The surface this antibody covers on its target, a bacterial DUF3237 domain-containing protein, is made of beta strands and adjoining loops, with hydrophobic side chains lying among charged ones. Every structure and binding outcome described here is predicted, and none is measured.

Target sequence: MSEGTLEGPRIKARIAMPGGDWYRPGADGFGRPDVRVQFITDDDAVILLHYTGLVQMNDAFTKSAKAGNATRFEDHYMRMAMCFDVGEPKYAWLNQHLFVAEGRLTGKDQIEYHVYRVT

Starting antibody Fv: VH: EVQLQESGPGLVKPSETLSLTCTVSGFDLKYNPVSWVRQPPGKGLEWLGVMFPLDQAFYNSVFKSRLTISKDNSKNQVSLKLSSVTAADTAVYYCARLRLRFPKIDYWGQGTLVTVSS VL: DIVLTQSPDSLAVSLGERATINCRASESLVYDGVNLLHWFQQKPGQPPKLLIYRASTRASGIPDRFSGSGSRTDFTLTISSLQAEDVAVYYCHQTVKFPLTFGGGTKVEIK

Computed backbone of the complex, before any changes:
């Protein structure tokens, strides 16, 4: 199974299996991810995530990606709109909010997102 | 209470497509994987594939070219289609719920016998 | 593919005596510190029924005469005092990676 985690003060979960990404590179220098993933929490709840967004493929991003190096969040525009879908009542609050995220490369073809609730 | 029940024609002609439906209750198919497993008469269990919550199916490579698993969450149904059947495909077909955290199959349907015969 | 080899293929045990069934995996069944090896009981004309999951945990409603042990590649199902209703075929099953394979089965009978 593929690796990945979703962690926060109220959530600890792992990817249950590899999701799909319908990524669309743009002629304007922006990639457009369209990602669907399935998480399973430590207490056996399934959390579905669908996100779309923009990845600025500027010089900082491209150079670091080719070298296998990390970036900082401020090095580029990497922003996602995230929607959760969960049946377990303990996590139902995820259904009741919109979320946005900023991303960065961590190296080795991995991405870290910081996810924020829209208040 | 968790229940799974298989249904479909008991007799299928060679070269045709075997088509079965698993109807589930007591859990939400949107959030729970369902596997298909078969057992030829007098033989062991063969895992066929699984349908995951995001409509992703994984197949045993032995059957992958002939096998399609699909689902309809609103009807709580998972479907199995196996094309180009032969006598070797005669078996009892089961659907079963797979749990995702440290996975295990926990509930089985009662099974339905499908015979491939002229 | 992970191959699960069960031994023996069949086993005759006197009522009240101990039955021991082995399952050997072609590669480790450990995922994140957990052995993903499960045991099923199948009586004639019935679907399989979960007995033991994750190597050693009894499923709900399973008598304590059933126990599982072992790790990594070598696993054992034990019936400490065989009862008449324990006549069945027993299968091991792994959920570490696709395809989710089964052992060949062990038929247990009363001697």
């Amino acid at each position: 199974m593929s690796e990945g985690t979703l962690e926060g003060p109220r959530i600890k979960a792992r990817i249950a299996m590899p999701g799909g990404d319908w990524y669309r590179p743009g002629a304007d220098g922006f990639g457009r991810p369209d990602v669907r993933v399935q998480f399973i929490t430590d207490d056996d709840a399934v959390i579905l995530l669908h996100y779309t967004g923009l990845v600025q493929m500027n010089d900082a991003f491209t150079k670091s990606a080719k070298a296998g190096n990390a970036t900082r969040f401020e090095d580029h525009y990497m922003r996602m709109a995230m929607c959760f879908d969960v049946g377990e009542p303990k996590y139902a609050w995820l259904n009741q909010h919109l979320f946005v995220a900023e991303g960065r490369l961590t190296g080795k073809d991995q991405i870290e997102y910081h996810v924020y609730r829209v208040t | 209470e968790v229940q799974l029940q298989e249904s479909g024609p008991g007799l299928v002609k060679p070269s045709e497509t075997l088509s079965l439906t698993c109807t589930v209750s007591g859990f939400d198919l949107k959030y729970n994987p369902v596997s298909w497993v078969r057992q030829p008469p007098g033989k062991g269990l063969e895992w066929l594939g699984v349908m995951f919550p995001l409509d992703q199916a994984f197949y045993n490579s032995v059957f992958k070219s002939r096998l399609t698993i699909s689902k309809d969450n609103s009807k709580n149904q998972v479907s199995l289609k196996l094309s180009s059947v032969t006598a070797a495909d005669t078996a009892v077909y089961y659907c079963a719920r797979l749990r995702l955290r440290f996975p295990k199959i926990d509930y089985w349907g009662q099974g339905t016998l499908v015979t491939v015969s002229s | 593919d992970i191959v699960l080899t069960q031994s023996p293929d069949s086993l005759a045990v006197s009522l009240g005596e101990r039955a021991t069934i082995n399952c050997r995996a072609s590669e480790s069944l450990v995922y994140d510190g957990v052995n993903l090896l499960h045991w099923f009981q199948q009586k004639p004309g019935q679907p399989p029924k979960l007995l033991i999951y994750r190597a050693s945990t009894r499923a709900s409603g399973i008598p304590d005469r059933f126990s599982g042990s072992g790790s990594r590649t070598d696993f054992t199902l034990t019936i400490s005092s065989l009862q008449a209703e324990d006549v069945a075929v027993y299968y091991c099953h792994q959920t570490v990676k696709f395809p989710l394979t089964f052992g060949g089965g062990t038929k247990v009978e009363i001697k």

Numbering runs sequentially along each chain. Antibody residues are labelled VH or VL, and unlabelled residues belong to the target.

At the start, CDR-H1 meets Leu48 and the stretch from Asp85 to Gly87. CDR-H2 covers Met17, Pro18 and the strand from Arg36 to Gln38. CDR-H3 reaches Ala16, Ile40 and the acidic loop around Asp42 and Asp44, while CDR-L1 pairs with Arg14. Each mutant is compared with the parent sequence, meaning the best design so far.

## VH positions 54 and 99

With glycine in place of VH Leu54 and isoleucine in place of VH Arg99, the complex is predicted to be less stable. In the parent, the leucine lies against Arg36, Val37, Gln38 and Leu48, and the arginine forms a salt bridge with Asp44. Glycine offers no side chain and isoleucine no charge. The mutant cannot be placed reliably, and either replacement could be responsible.

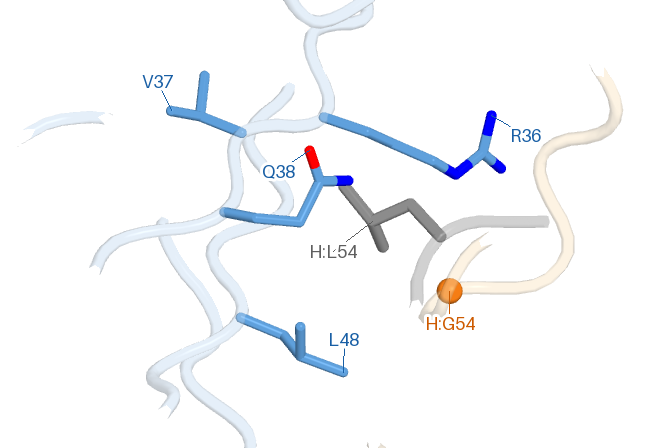
Glycine in place of VH Leu54 beside Arg36, Val37, Gln38 and Leu48, with the old side chain gray, the new residue orange and target residues blue. In every panel, a dashed line is a polar contact in that particular model; the discussion ignores those that don't recur across predictions.

## VH position 106

With alanine in place of VH Asp106, the antibody is expected to hold the target more tightly than the parent does. Neither residue, at the base of CDR-H3, makes lasting contact with the target. VH Leu100 leaves Ala16, and VH Arg101 loses a hydrogen bond to the Asp42 backbone. These losses do not explain the gain, which may come from how the loop settles. This mutant becomes the parent sequence.

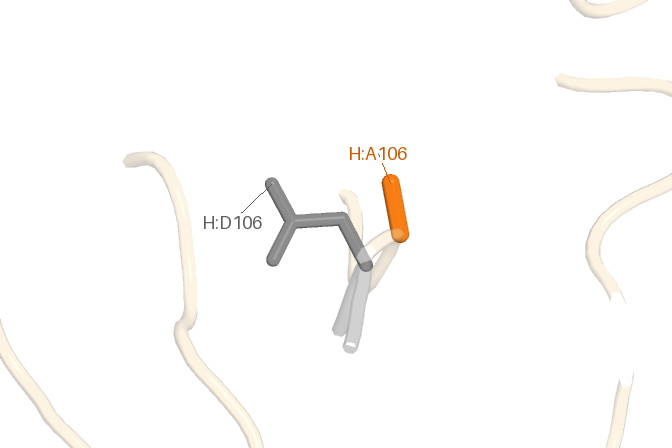
Alanine in place of VH Asp106, with no target residue near enough to draw.

## VH position 56

It would seem that asparagine in place of VH Gln56 leaves predicted affinity where it was. The shorter amide still hydrogen-bonds to Gln38 and the Pro18 backbone, so either length appears to serve. The parent keeps glutamine.

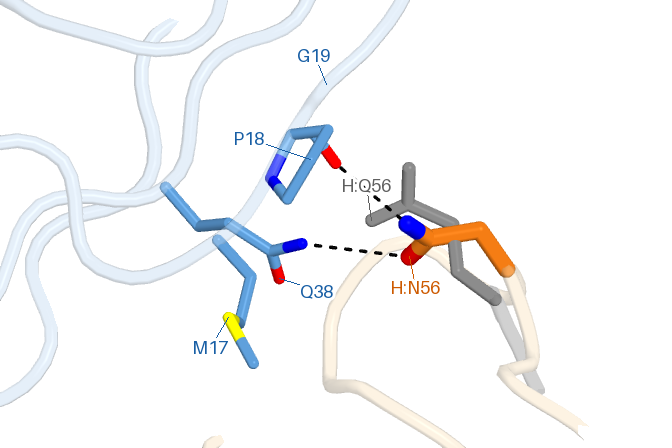
Asparagine in place of VH Gln56, with Met17, Pro18, Gly19 and Gln38.

## VH position 33

The mutant with leucine in place of VH Pro33 is predicted to bind more weakly than the parent. Neither side chain at this CDR-H1 position stays in touch with the target. VH Arg99 gains packing against Asp44, and VH Leu100 against Ala16, so the contacts leave the decline unexplained. The replacement is set aside.

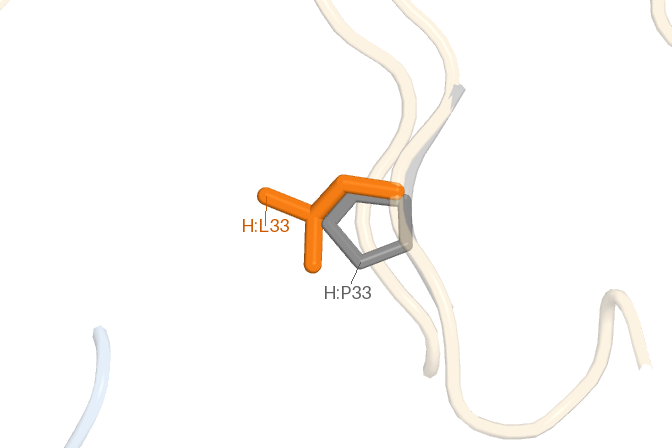
Leucine in place of VH Pro33, with no target residue within drawing range.

## VH position 102

With leucine in place of VH Phe102, the modelled complex is less stable. Neither residue engages the target steadily, but the rest of CDR-H3 rearranges. VH Arg101 switches its salt bridge from Asp42 to Asp44, and hydrogen bonds from VH Arg99 and VH Arg101 to Asp44 disappear. New packing on Ala16 and Met17 apparently fails to compensate, and the parent stands.

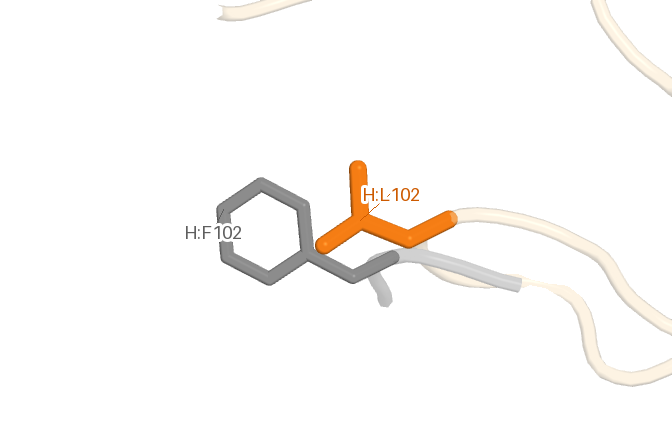
Leucine in place of VH Phe102, with no target residue close enough to show.

## VH positions 56 and 102

With asparagine in place of VH Gln56 and leucine in place of VH Phe102, the antibody is predicted to grip more loosely than the parent. The asparagine reaches the Pro18 backbone but now misses Gln38. The leucine again makes no lasting contact, and CDR-H3 loses the same bonds as before. The outcome resembles that of the leucine alone, and the pair is dropped.

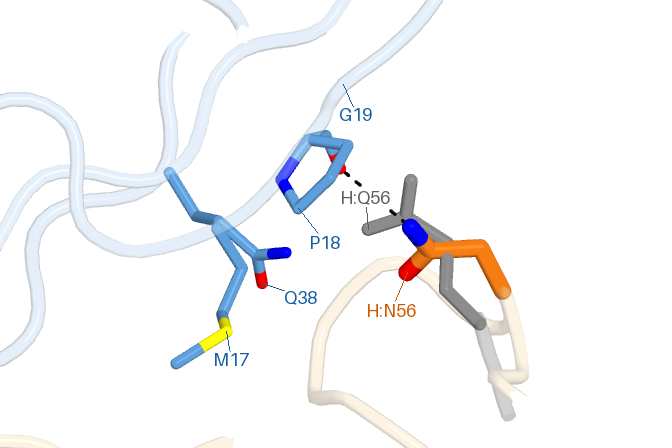
Asparagine in place of VH Gln56, near Met17, Pro18, Gly19 and Gln38.

## VL position 32

Phenylalanine in place of VL Asp32 appears to leave predicted affinity far lower. The aspartate forms a salt bridge with Arg14, which a bulky, uncharged ring cannot reproduce. No dependable binding arrangement emerges, suggesting that this charge pair helps anchor VL. Aspartate stays.

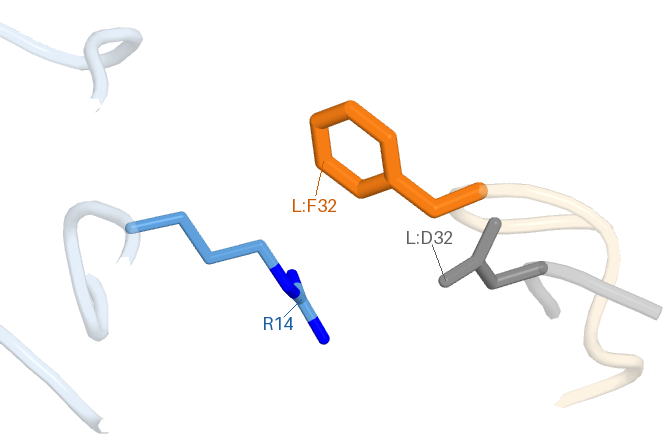
Phenylalanine in place of VL Asp32, next to Arg14.

## VH position 52

The mutant with leucine in place of VH Phe52 is expected to bind more weakly than the parent. The ring rests on Met17 and Gln38, whereas leucine only grazes them and Pro18. VH Leu54 and VH Gln56 also lose their hydrogen bonds to Gln38, although VH Leu100 gains hydrophobic contacts. The broad ring probably seats CDR-H2 for its neighbours, and it is retained.

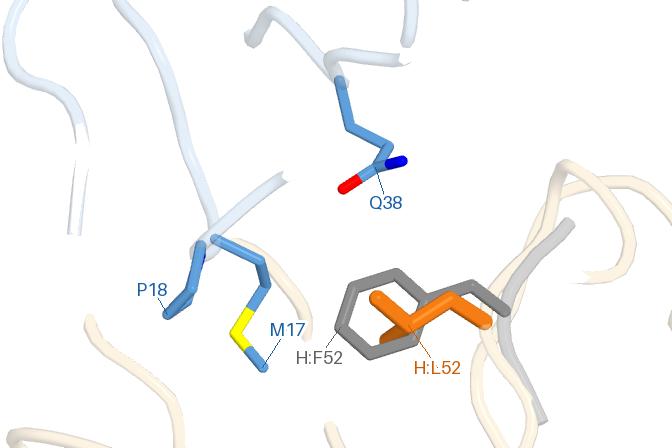
Leucine in place of VH Phe52 with Met17, Pro18 and Gln38, the old binder overlaid on the new pose.

## VH position 101

With aspartate in place of VH Arg101, the complex is computed to be about equally stable. The arginine forms a salt bridge with Asp42 and contacts Asp44, but sits near the like charge of Arg14. Aspartate merely brushes Arg14 and Ile40, and the antibody shifts: VH Pro53 settles onto Gln38 and Leu48 as VH Leu54 leaves Val37 and Gln38. Relief of repulsion and new contacts may offset the losses. The parent is unchanged.

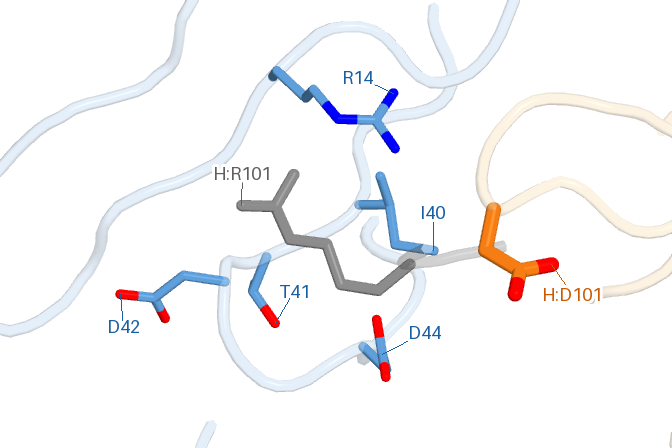
Aspartate in place of VH Arg101, with Arg14, Ile40, Thr41, Asp42 and Asp44.

## VH position 100

With arginine in place of VH Leu100, the antibody is modelled as holding on more loosely than the parent. Arginine keeps the leucine's contact with Ile40, adds Val46 and hydrogen-bonds to the Asp44 backbone. However, VH Arg99 loses its bond to that backbone, and a backbone bond to Gln38 passes from VH Leu54 to VH Pro53. A charge beside hydrophobic residues may cost more than the added contacts return. Leucine stays.

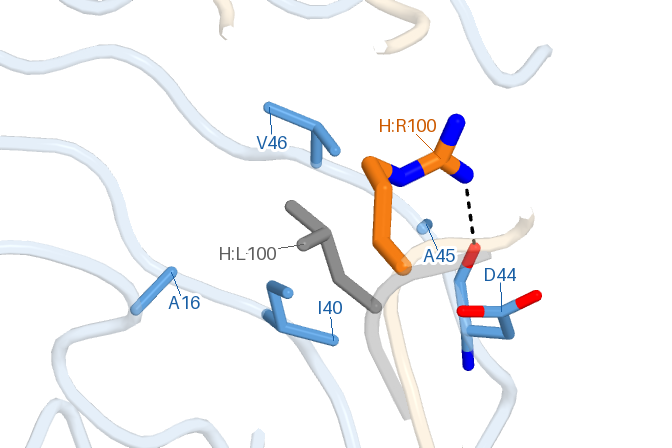
Arginine in place of VH Leu100, with Ala16, Ile40, Asp44, Ala45 and Val46.

## VH positions 31 and 100

Arginine in place of VH Tyr31, together with valine in place of VH Leu100, leaves predicted affinity much lower. The tyrosine covers Leu48, Asp85, Val86 and Gly87 and hydrogen-bonds to Asp85, while the leucine rests on Ile40. Arginine may fit the ring's site poorly, and valine may fall short, but without a trustworthy model their effects cannot be separated. Neither is kept.

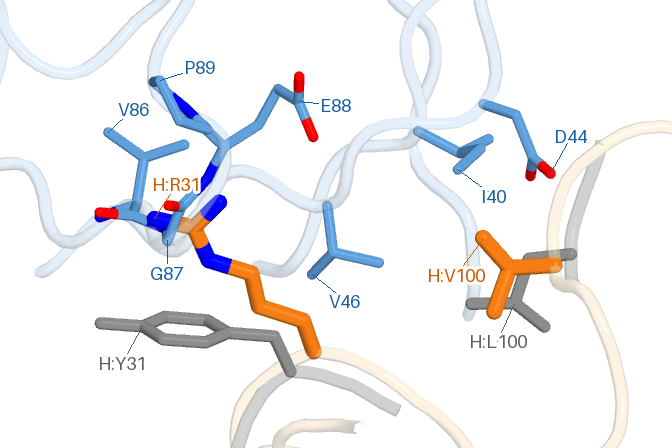
Arginine in place of VH Tyr31 and valine in place of VH Leu100, overlaid on the earlier pose near Ile40, Asp44, Val46 and Val86 to Pro89.

## VH position 30 and VL position 32

The mutant with phenylalanine in place of VH Lys30 and isoleucine in place of VL Asp32 is predicted to bind far more weakly than the parent. The original residues form salt bridges with Asp85 and Arg14, respectively, and hydrophobic side chains can supply neither. The mutant finds no convincing position and is discarded, with the lysine's own importance unresolved.

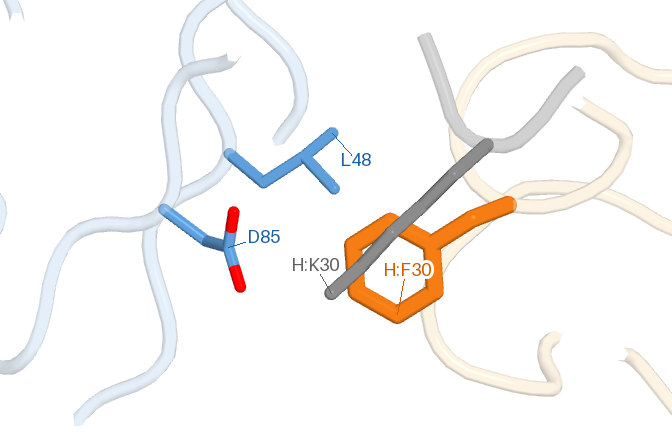
Phenylalanine in place of VH Lys30, beside Leu48 and Asp85.

## VH positions 31 and 54

With arginine in place of both VH Tyr31 and VH Leu54, the predicted complex is far less stable, and its geometry is uncertain. The original side chains share the hydrophobic surface of Leu48. The replacements would bring charge there, with VH Arg54 possibly repelled by Arg36. Either could contribute, and the parent stands.

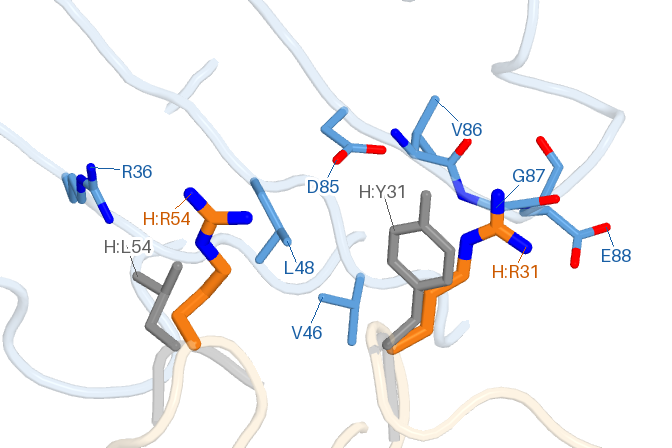
Arginines in place of VH Tyr31 and VH Leu54, overlaid on the earlier pose near Arg36, Val46, Leu48 and Asp85 to Glu88.

## VH position 31

With aspartate in place of VH Tyr31, the antibody is expected to hold on far more loosely than the parent, and no reliable complex is obtained. Aspartate is probably too small to cover Leu48 and Val86, and would bring negative charge to Asp85, the tyrosine's hydrogen-bonding partner. This single replacement points to the value of the tyrosine, which remains.

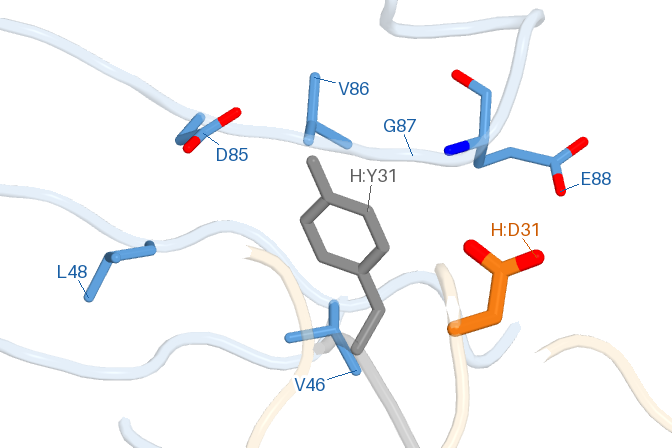
Aspartate in place of VH Tyr31, with Val46, Leu48 and Asp85 to Glu88.

## VH position 54

It would seem that aspartate in place of VH Leu54 leaves predicted affinity far lower, with no credible docking. Although Arg36 offers an opposite charge, the leucine also packs against Val37, Gln38 and Leu48. That nonpolar packing probably matters more than a possible salt bridge, and leucine is kept.

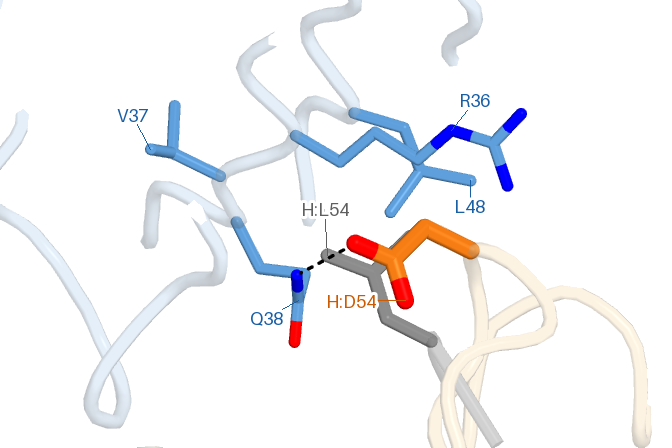
Aspartate in place of VH Leu54, with Arg36, Val37, Gln38 and Leu48.

## VH positions 33 and 102

The mutant with leucine in place of both VH Pro33 and VH Phe102 is predicted to bind far more strongly than the parent. Both positions now reach the target. VH Leu33 packs on Ile40, which VH Leu100 vacates, and VH Leu102 lies against Asp43 while its backbone hydrogen-bonds to Asp44. VH Leu100 also gains a backbone bond to Asp44, VH Arg99 trades its salt bridge and hydrogen bond there for packing, and VL Tyr31 settles against Arg14.

Each leucine alone lowers predicted binding, so the gain belongs to the pair, perhaps because neighbouring loops must repack together. Both are carried forward.

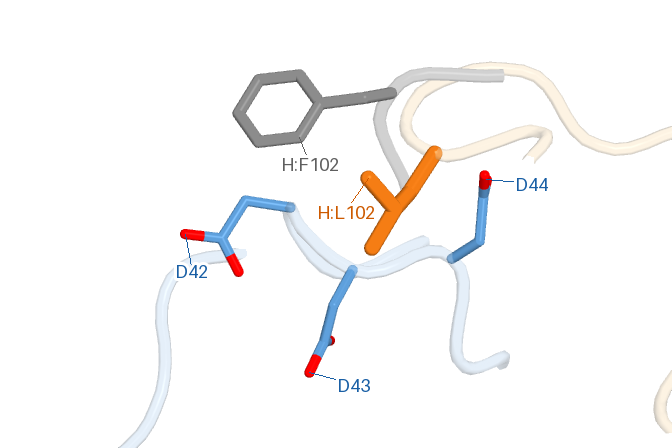
Leucine in place of VH Phe102 with Asp42, Asp43 and Asp44, the old binder overlaid on the new pose.

## What the target asks of a binder

The best design overall carries VH Leu33, VH Leu102 and VH Ala106. Its interface is modelled with confidence, and its predicted binding is far stronger than that of the starting antibody.

Best design: VH: EVQLQESGPGLVKPSETLSLTCTVSGFDLKYNLVSWVRQPPGKGLEWLGVMFPLDQAFYNSVFKSRLTISKDNSKNQVSLKLSSVTAADTAVYYCARLRLRLPKIAYWGQGTLVTVSS VL: DIVLTQSPDSLAVSLGERATINCRASESLVYDGVNLLHWFQQKPGQPPKLLIYRASTRASGIPDRFSGSGSRTDFTLTISSLQAEDVAVYYCHQTVKFPLTFGGGTKVEIK

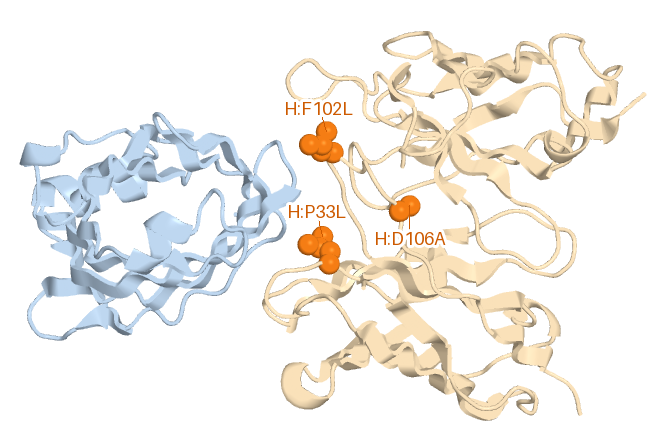
The whole final complex, with the target pale blue, the binder pale orange and side chains that differ from the start as orange spheres.

The predictions favor tyrosine at VH 31 to cover Leu48 and bond to Asp85, an aromatic ring at VH 52 against Met17 and Gln38, and leucine at VH 54 across the strands. They favor an acidic residue at VL 32 facing Arg14. VH Lys30 pairs with Asp85, though it is never tested alone.

Around Ile40 and the acidic loop, they favor leucines at VH 33 and VH 102 introduced together, on a background of VH Ala106, with CDR-H3 bonding to Asp44 through its backbone. There is some latitude at VH 56, where either amide serves, and at VH 101, where aspartate is tolerated with a shifted pose, at least before the leucine pair is added.

The changes to avoid, by these predictions, are putting charge at VH 31, 54 or 100, shrinking the ring at VH 52, making VL 32 hydrophobic, and introducing either of the paired leucines without the other.